# Minibinder variants against a Bacillota ABC transporter ATP-binding protein

The target is an ABC transporter ATP-binding protein from Bacillota.

Target sequence: MNILTIKDLSVKHRDSTILDQVNLTVQEGEWLALVGESGSGKSVMASAIGGLLPPELMVLSGRIFLDDQEITRFSDKEFQKIRGKEIAYIFQDYQGAFTPFMTIGKQFDEMLKTHTGMSKNERKQCSLLSLQKVRLSEERVYKSYPFQLSGGQLQRAAIAMATILKPKLLIADEPTTALDSLTAAKVLELIADLTKQTKSAVLFITHDLRHVRKYASNLAIILRGEIVEFGDKKTIIKEPQHLYTKQLFSAVPALRETPARLLPNNVKQEATY

Starting binder sequence: FKGLKDPKERKKLEERAMETFRAIRKYKKEPTEENRKEALRLLEEYEKRFGKYLPKEFRKAWREAKKLLESQ

Structure prediction before any mutation:
Amino acid sequence: MNILTIKDLSVKHRDSTILDQVNLTVQEGEWLALVGESGSGKSVMASAIGGLLPPELMVLSGRIFLDDQEITRFSDKEFQKIRGKEIAYIFQDYQGAFTPFMTIGKQFDEMLKTHTGMSKNERKQCSLLSLQKVRLSEERVYKSYPFQLSGGQLQRAAIAMATILKPKLLIADEPTTALDSLTAAKVLELIADLTKQTKSAVLFITHDLRHVRKYASNLAIILRGEIVEFGDKKTIIKEPQHLYTKQLFSAVPALRETPARLLPNNVKQEATY
Amino acid sequence: FKGLKDPKERKKLEERAMETFRAIRKYKKEPTEENRKEALRLLEEYEKRFGKYLPKEFRKAWREAKKLLESQ
Repeated sequence: MNILTIKDLSVKHRDSTILDQVNLTVQEGEWLALVGESGSGKSVMASAIGGLLPPELMVLSGRIFLDDQEITRFSDKEFQKIRGKEIAYIFQDYQGAFTPFMTIGKQFDEMLKTHTGMSKNERKQCSLLSLQKVRLSEERVYKSYPFQLSGGQLQRAAIAMATILKPKLLIADEPTTALDSLTAAKVLELIADLTKQTKSAVLFITHDLRHVRKYASNLAIILRGEIVEFGDKKTIIKEPQHLYTKQLFSAVPALRETPARLLPNNVKQEATY
Repeated sequence: FKGLKDPKERKKLEERAMETFRAIRKYKKEPTEENRKEALRLLEEYEKRFGKYLPKEFRKAWREAKKLLESQ
């Protein structure tokens, strides 16, 4: 069953189209990797889904569904009810997940108080368990301010907060870019383990094709605001159709007569394979 | 936030803290004198500008971070 459905979504900045008639779906338990270069519209799409578009961007047309509910034109109050509960985010800037002047524990408590009927003691125990699940020293981290944590610890705490209410949709926007490769691998394994148990749909935005190969089930390739290829990851990687997709996955020598360096950007390419 | 109810000022309080956190993290990753001085500068400016609006426990943790950087 589709958890996220985007139908013909267009987003503009003044006179410029940033997303142009985008279509994609993410099913329960599915990891859809959204891959494209900087400026292709990946983060704009992530923001549009949860009602986080900055004021200078607007949805021109199209529809967004969470499960069977259209959320395209939700008010700020309506989005506040679902953000943190049904849609959760893990952003590249994991510091932004937390208010800097409050302890991790107090921030968990406020979020749980907003979205649940739990008692204070139940909220604390729920928070400690969530922190334990991400392999943090839960009692110490609960009492810590964000600046007292390492990058990896803060990222793990952000993952715990994003997953604690078992959201239908988790949007992971370059969740490991600020981390070294060993730490990144551990964090992604943790996200995968947590989302497997909850069967959350995952929209996974990343530049790292190694992570796409390891974690994604489905793939969407975005170029200049358009989805140019969408489907099963293994199929797309094995038999890419669009030239841009071929270029993304040709880490090995690309063209039969081309040296290891890439051709200039202004050269028209037609594959003769 | 004691006595700080202006939404615009609350946003500045958060933005300046995030800037300071990034500088502290940068120094921890690249422990140069330049990075230490920048982190220390931001810690001092933040405490001066916003310290009175923050919980006593937060201010204590903030001062401990400042003293650690001063001793480097």

None of these binders has been made or assayed, so every structure and outcome is a prediction.

## Helices 1 and 3 along target Q95, F101 and F147

The first mutant combines the binder replacements F21->I and A61->E, and computed binding goes down. In the starting design, F21 in helix 1 rests against target Q95, P100 and F147, while A61 in helix 3 meets target Y145 and F147. The mutant cannot be placed reliably on the target. Losing a ring or putting a charge beside two aromatic residues could each be responsible.

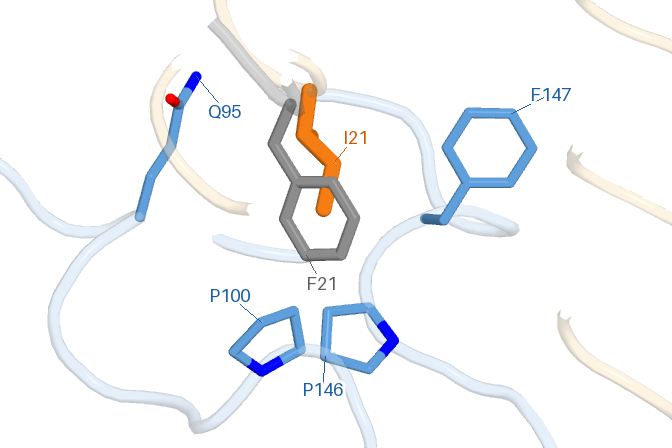
F21->I near target Q95, P100, P146 and F147, with the old side chain gray, the new one orange and target residues blue. Only one of the repeated predictions is pictured each time, with dashes for its possible hydrogen bonds; the discussion ignores those that don't recur across predictions.

Together, F1->H, E14->G and E57->S are predicted to be harmless, ranking about level with the parent sequence, which is retained. Binder F1 in the opening loop and E14 in helix 1 originally lie against target F101, and E57 in helix 3 only grazes target Y145. These contacts may matter little, although the mutant's position is uncertain.

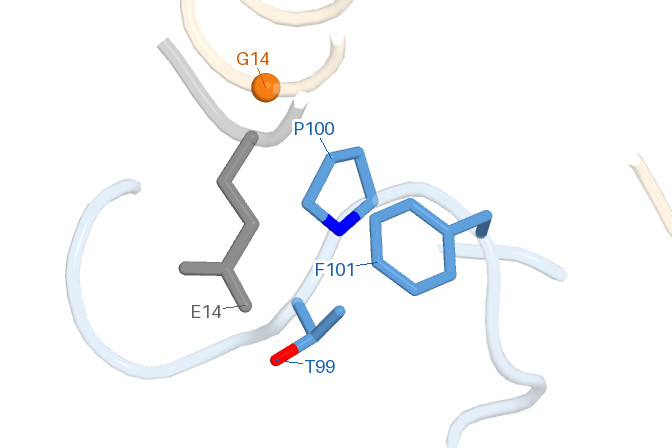
E14->G beside target T99, P100 and F101.

The calculation disfavors A61->W. Alanine fits against target Y145 and F147 with just a methyl group, and tryptophan yields no dependable model of the complex. The likely reading is that this spot has too little room for a double ring.

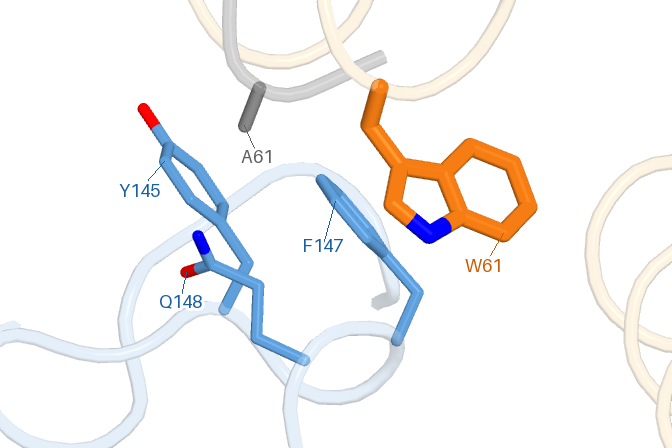
A61->W with target Y145, F147 and Q148.

R22->H, in helix 1, leaves computed binding about the same. Arginine hardly reaches target Q95, whereas histidine sits against it and forms a hydrogen bond. Binder F21 meanwhile trades target P100 for L154. The rearrangement brings no net benefit, and the starting design remains the parent sequence.

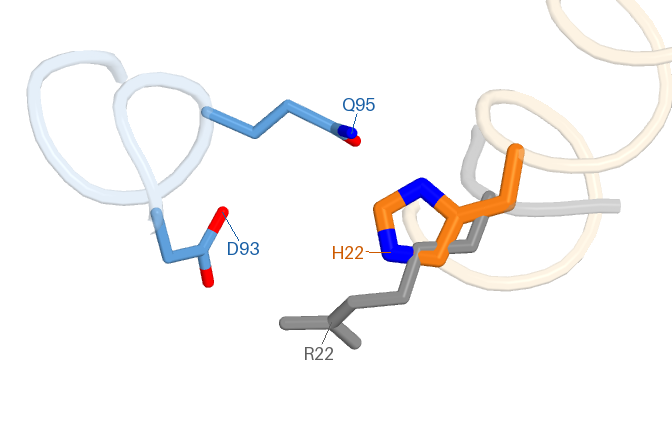
R22->H next to target D93 and Q95.

A mutant with L13->E, E14->Y and F21->T, all in helix 1, comes out ahead in the prediction. Position 13 largely withdraws from target F101, and position 14 moves from F101 to P100, where a tyrosine ring is a natural partner for proline. T21 keeps only target F147, which binder A61 no longer touches. The contacts, mostly losses, do not readily explain the gain, and no single replacement can be credited. All three enter the parent sequence.

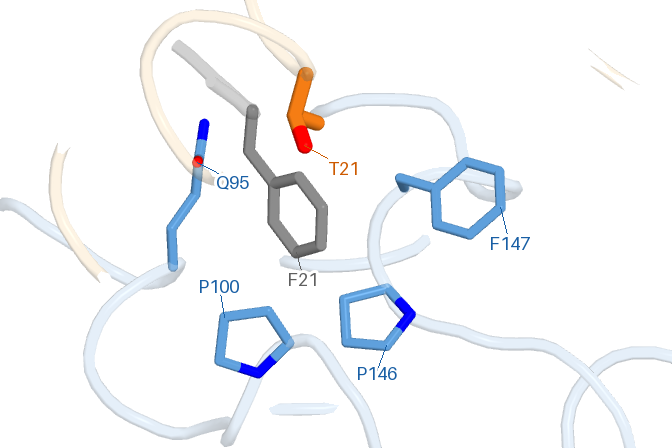
F21->T among target Q95, P100, P146 and F147.

T21->I is inferior by the score. Both side chains contact target F147, so the contacts offer no explanation. Isoleucine branches like threonine but is larger and lacks the hydroxyl, suggesting that extra hydrophobic bulk alone does not help here.

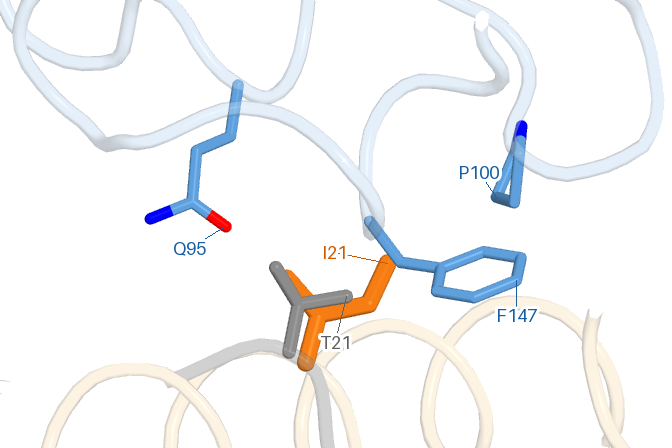
T21->I facing target Q95, P100 and F147.

## Binder position 58 and the target loop around F101

With F58->M in helix 3, computed binding goes down sharply. Binder F58 lies against target F101, Y145 and F147 and also makes a backbone hydrogen bond to Y145. Methionine gives no trustworthy placement, perhaps because a flexible chain cannot stand in for a flat ring among these aromatic residues.

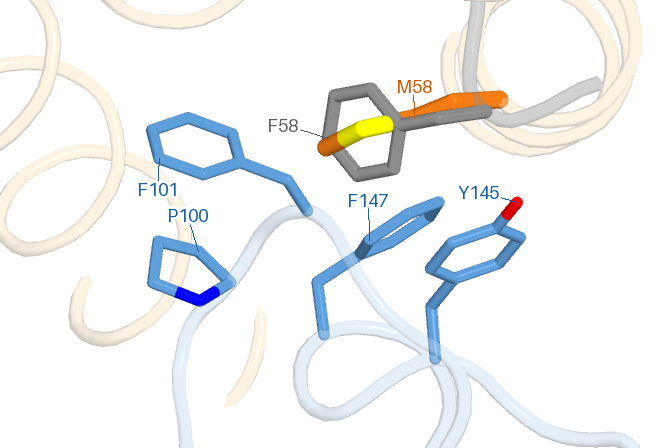
F58->M amid target P100, F101, Y145 and F147.

F58->Y is strongly favored by the calculation and joins the parent sequence. The binder shifts on the target, with Y58 leaving Y145 and F147 to rest on F101 and M102. Binder A17 and L43 also reach F101, and binder K28 hydrogen bonds to the backbone of target Q148. In exchange, binder Y14 loses target P100 and binder W62 loses target F147. The added hydroxyl has no identified hydrogen bond partner, so the benefit probably comes from the new seating around F101.

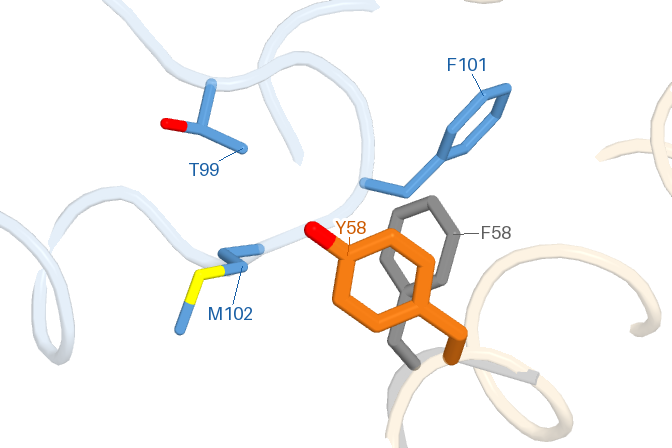
F58->Y with target T99, F101 and M102, the old binder laid onto the new pose.

## Helix 1 between the target's D93–F101 and P146–L149 segments

The combination of R22->E, R25->E and Y58->Q is predicted to be very harmful. In the parent sequence, R22 now forms a salt bridge with target D93, and R25 hydrogen bonds to the backbone of target P146 and L149. Glutamate would be expected to repel D93 and cannot donate to backbone carbonyls, while glutamine removes the ring from target F101 and M102. The mutant has no reliable pose, and the three effects cannot be separated.

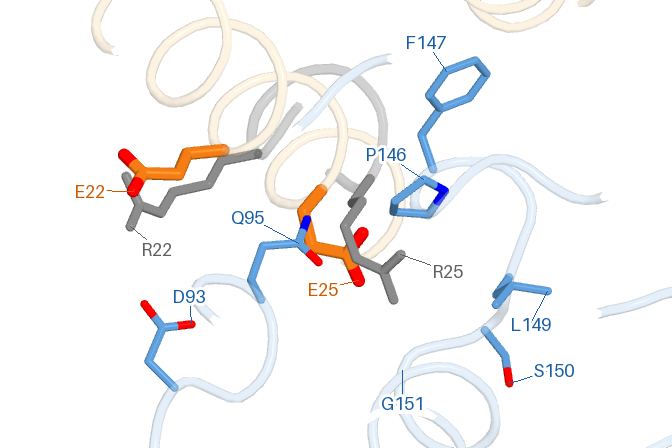
R25->E and R22->E near target D93, Q95, P146 and L149.

A17->F, M18->K and A61->P together come out far behind in the prediction. Beforehand, binder A17 touches target P100 and F101, M18 touches Q95 and P100, and A61 touches F101 and Y145. The new contacts cannot be modelled with confidence. Crowding at 17, a charge on a largely nonpolar contact at 18 and a proline disrupting helix 3 are all plausible causes.

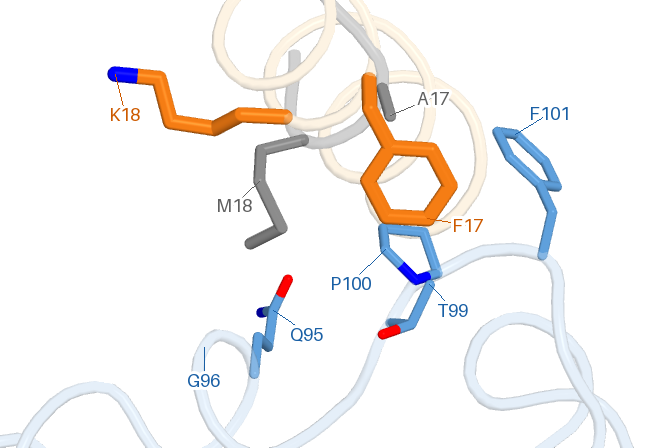
M18->K and A17->F near target Q95, P100 and F101, the mutant laid onto the earlier design's pose.

T21->F, which restores the starting residue, is far inferior by the score. Threonine now only brushes the target, while phenylalanine spreads across Q95, P100, P146, F147 and L154, and binder R25 gains contact with Q95. However, binder A17 loses target P100, M18 loses target Q95, and E57 loses a salt bridge to target K106. In this background, the ring seems to fit at the expense of other parts of the interface.

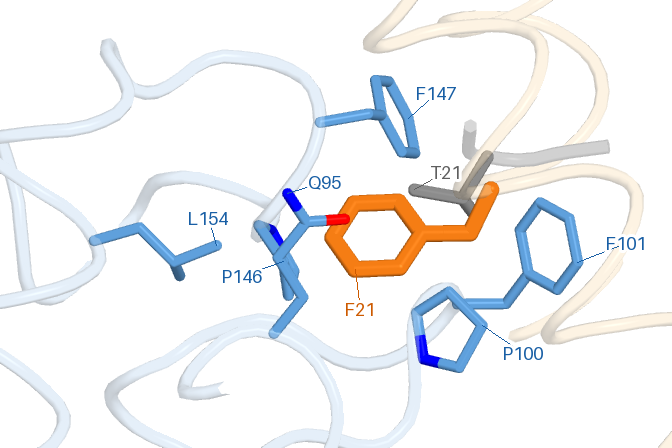
T21->F with target Q95, P100, F101, P146, F147 and L154.

Computed binding goes down when R25->K is paired with K28->R. K25 gives up arginine's hydrogen bonds to the backbone of target P146 and L149 and scarcely meets Q95. R28 bonds to the backbone of target F147 and L149 in place of Q148, against which it now leans. Since both charges are preserved, reach and hydrogen bond geometry probably matter here.

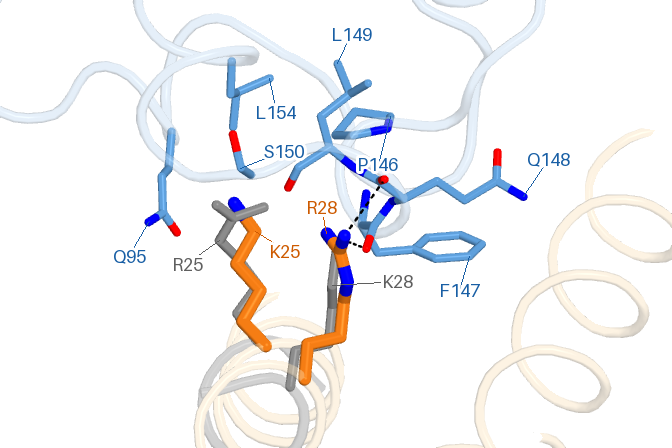
R25->K and K28->R along target Q95, P146, F147, Q148 and L149.

## The shared face of helices 1 and 3

The calculation heavily disfavors the mutant carrying M18->S, Y58->F and A65->I. The binder shifts again. S18 stays on target Q95 and hydrogen bonds to D93 but loses P100. F58 keeps target F101 without M102, and I65 in helix 3 touches F101 as well as F147. Binder R25 gains a hydrogen bond to target Q95, while A17 loses target F101 and K28 loses its bond to the target's Q148 backbone. Those last two contacts arrived with Y58, so its removal may undo that seating, though the other replacements could contribute.

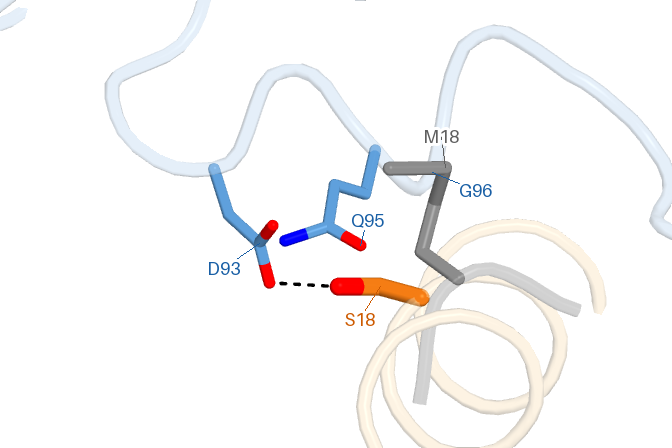
M18->S by target D93, Q95 and G96, the old binder laid onto the new pose.

T21->F with W62->L is predicted to be helpful, and both pass into the parent sequence. F21 again covers target Q95, P100, P146, F147 and L154, and binder M18 again loses Q95. In helix 3, L62 contacts target F101 just as tryptophan does. Because T21->F alone does so poorly in the same parent sequence, W62->L accounts for the difference between the two mutants. A smaller residue at 62 may leave room for the ring at 21, but the contacts do not show this directly, and W62->L is not tried alone.

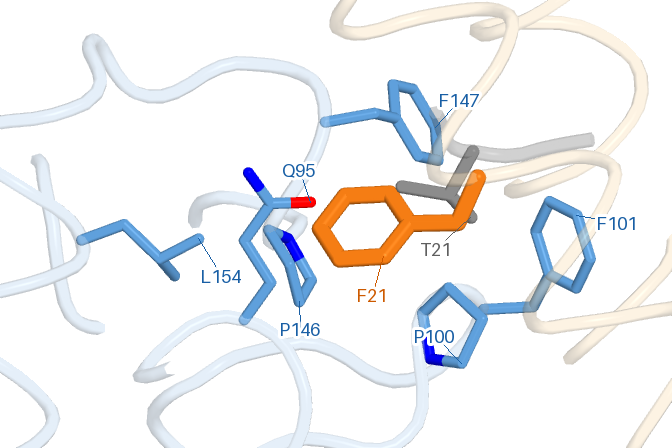
T21->F surrounded by target Q95, P100, F101, P146, F147 and L154.

Computed binding goes up with R25->M, which is carried forward. Arginine touches target Q95 and hydrogen bonds to the backbone of L149. Methionine gives up that bond, keeps Q95 and adds F147. Elsewhere, binder R22 gains a hydrogen bond to target Q95, and A61 regains target F147. With F21 one helical turn away, a flexible nonpolar chain may suit this aromatic patch better than a charged one.

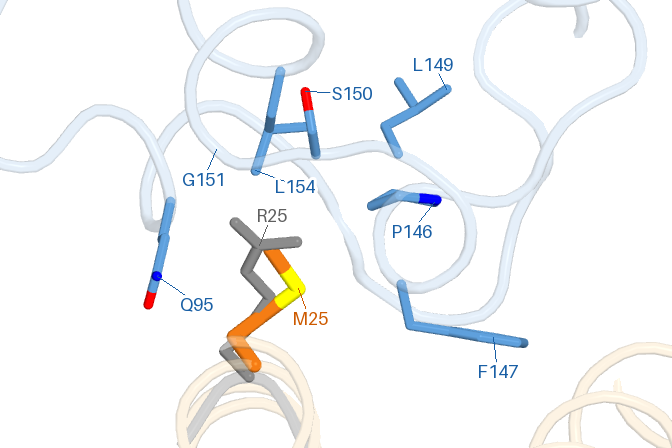
R25->M beside target Q95, P146, F147 and L149.

M18->N with M25->H comes out far behind in the prediction and is not kept. N18 only skims target F98 and P100, where methionine sits against P100, and H25 retains target Q95 but loses F147. Binder T20 also loses target F101, and R22 loses its hydrogen bond to target Q95. Both replacements put shorter, polar side chains on nonpolar contacts, so either could explain the drop.

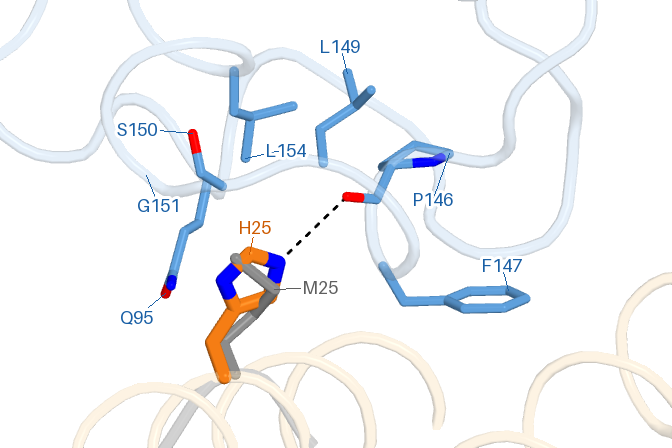
M25->H near target Q95, P146, F147 and L149.

## The whole interface

The best design of the series is the mutant that adds R25->M, and its predicted binding is far better than that of the start. It differs from the start by L13->E, E14->Y, R25->M, F58->Y and W62->L, and its interface is modelled with confidence.

Final binder sequence: FKGLKDPKERKKEYERAMETFRAIMKYKKEPTEENRKEALRLLEEYEKRFGKYLPKEYRKALREAKKLLESQ

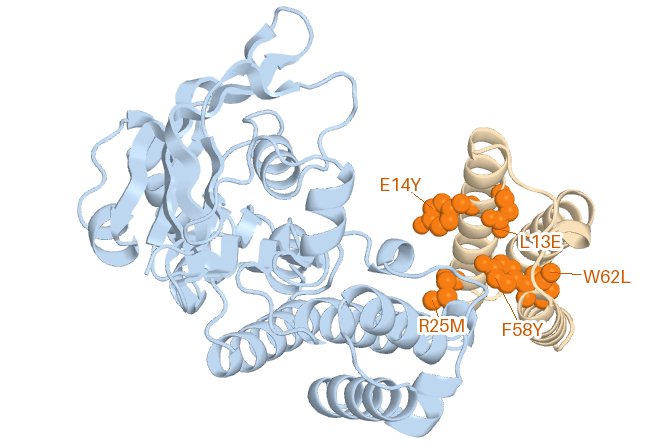
The whole final complex, with the target pale blue, the binder pale orange and side chains that differ from the start as orange spheres.

The predictions favor a binder that surrounds two target rings, F101 and F147. F101 is met by binder A17, T20, L43, Y46, Y58, A61 and L62, drawn from all three helices. The clearest preference is tyrosine at 58, which also reaches target M102. F147 is met by binder F21, M25, A61, E64 and A65. Phenylalanine at 21 is favored together with leucine at 62, and in that setting methionine outranks arginine at 25. Around these patches, binder M18 covers target P100, R22 pairs with target D93 and Q95, and K28 bonds to the backbone of target F147 and L149. None of these three is shown to be essential on its own, and histidine is tolerated at 22 in the starting design.

The calculations argue against methionine at 58, tryptophan at 61, isoleucine at 21, and F21 combined with both Y58 and W62. With less certainty, because the replacements come in groups, they also favor keeping 17 small, 18 long and nonpolar, and 61 free of charge or proline, and avoiding acidic side chains at 22 and 25.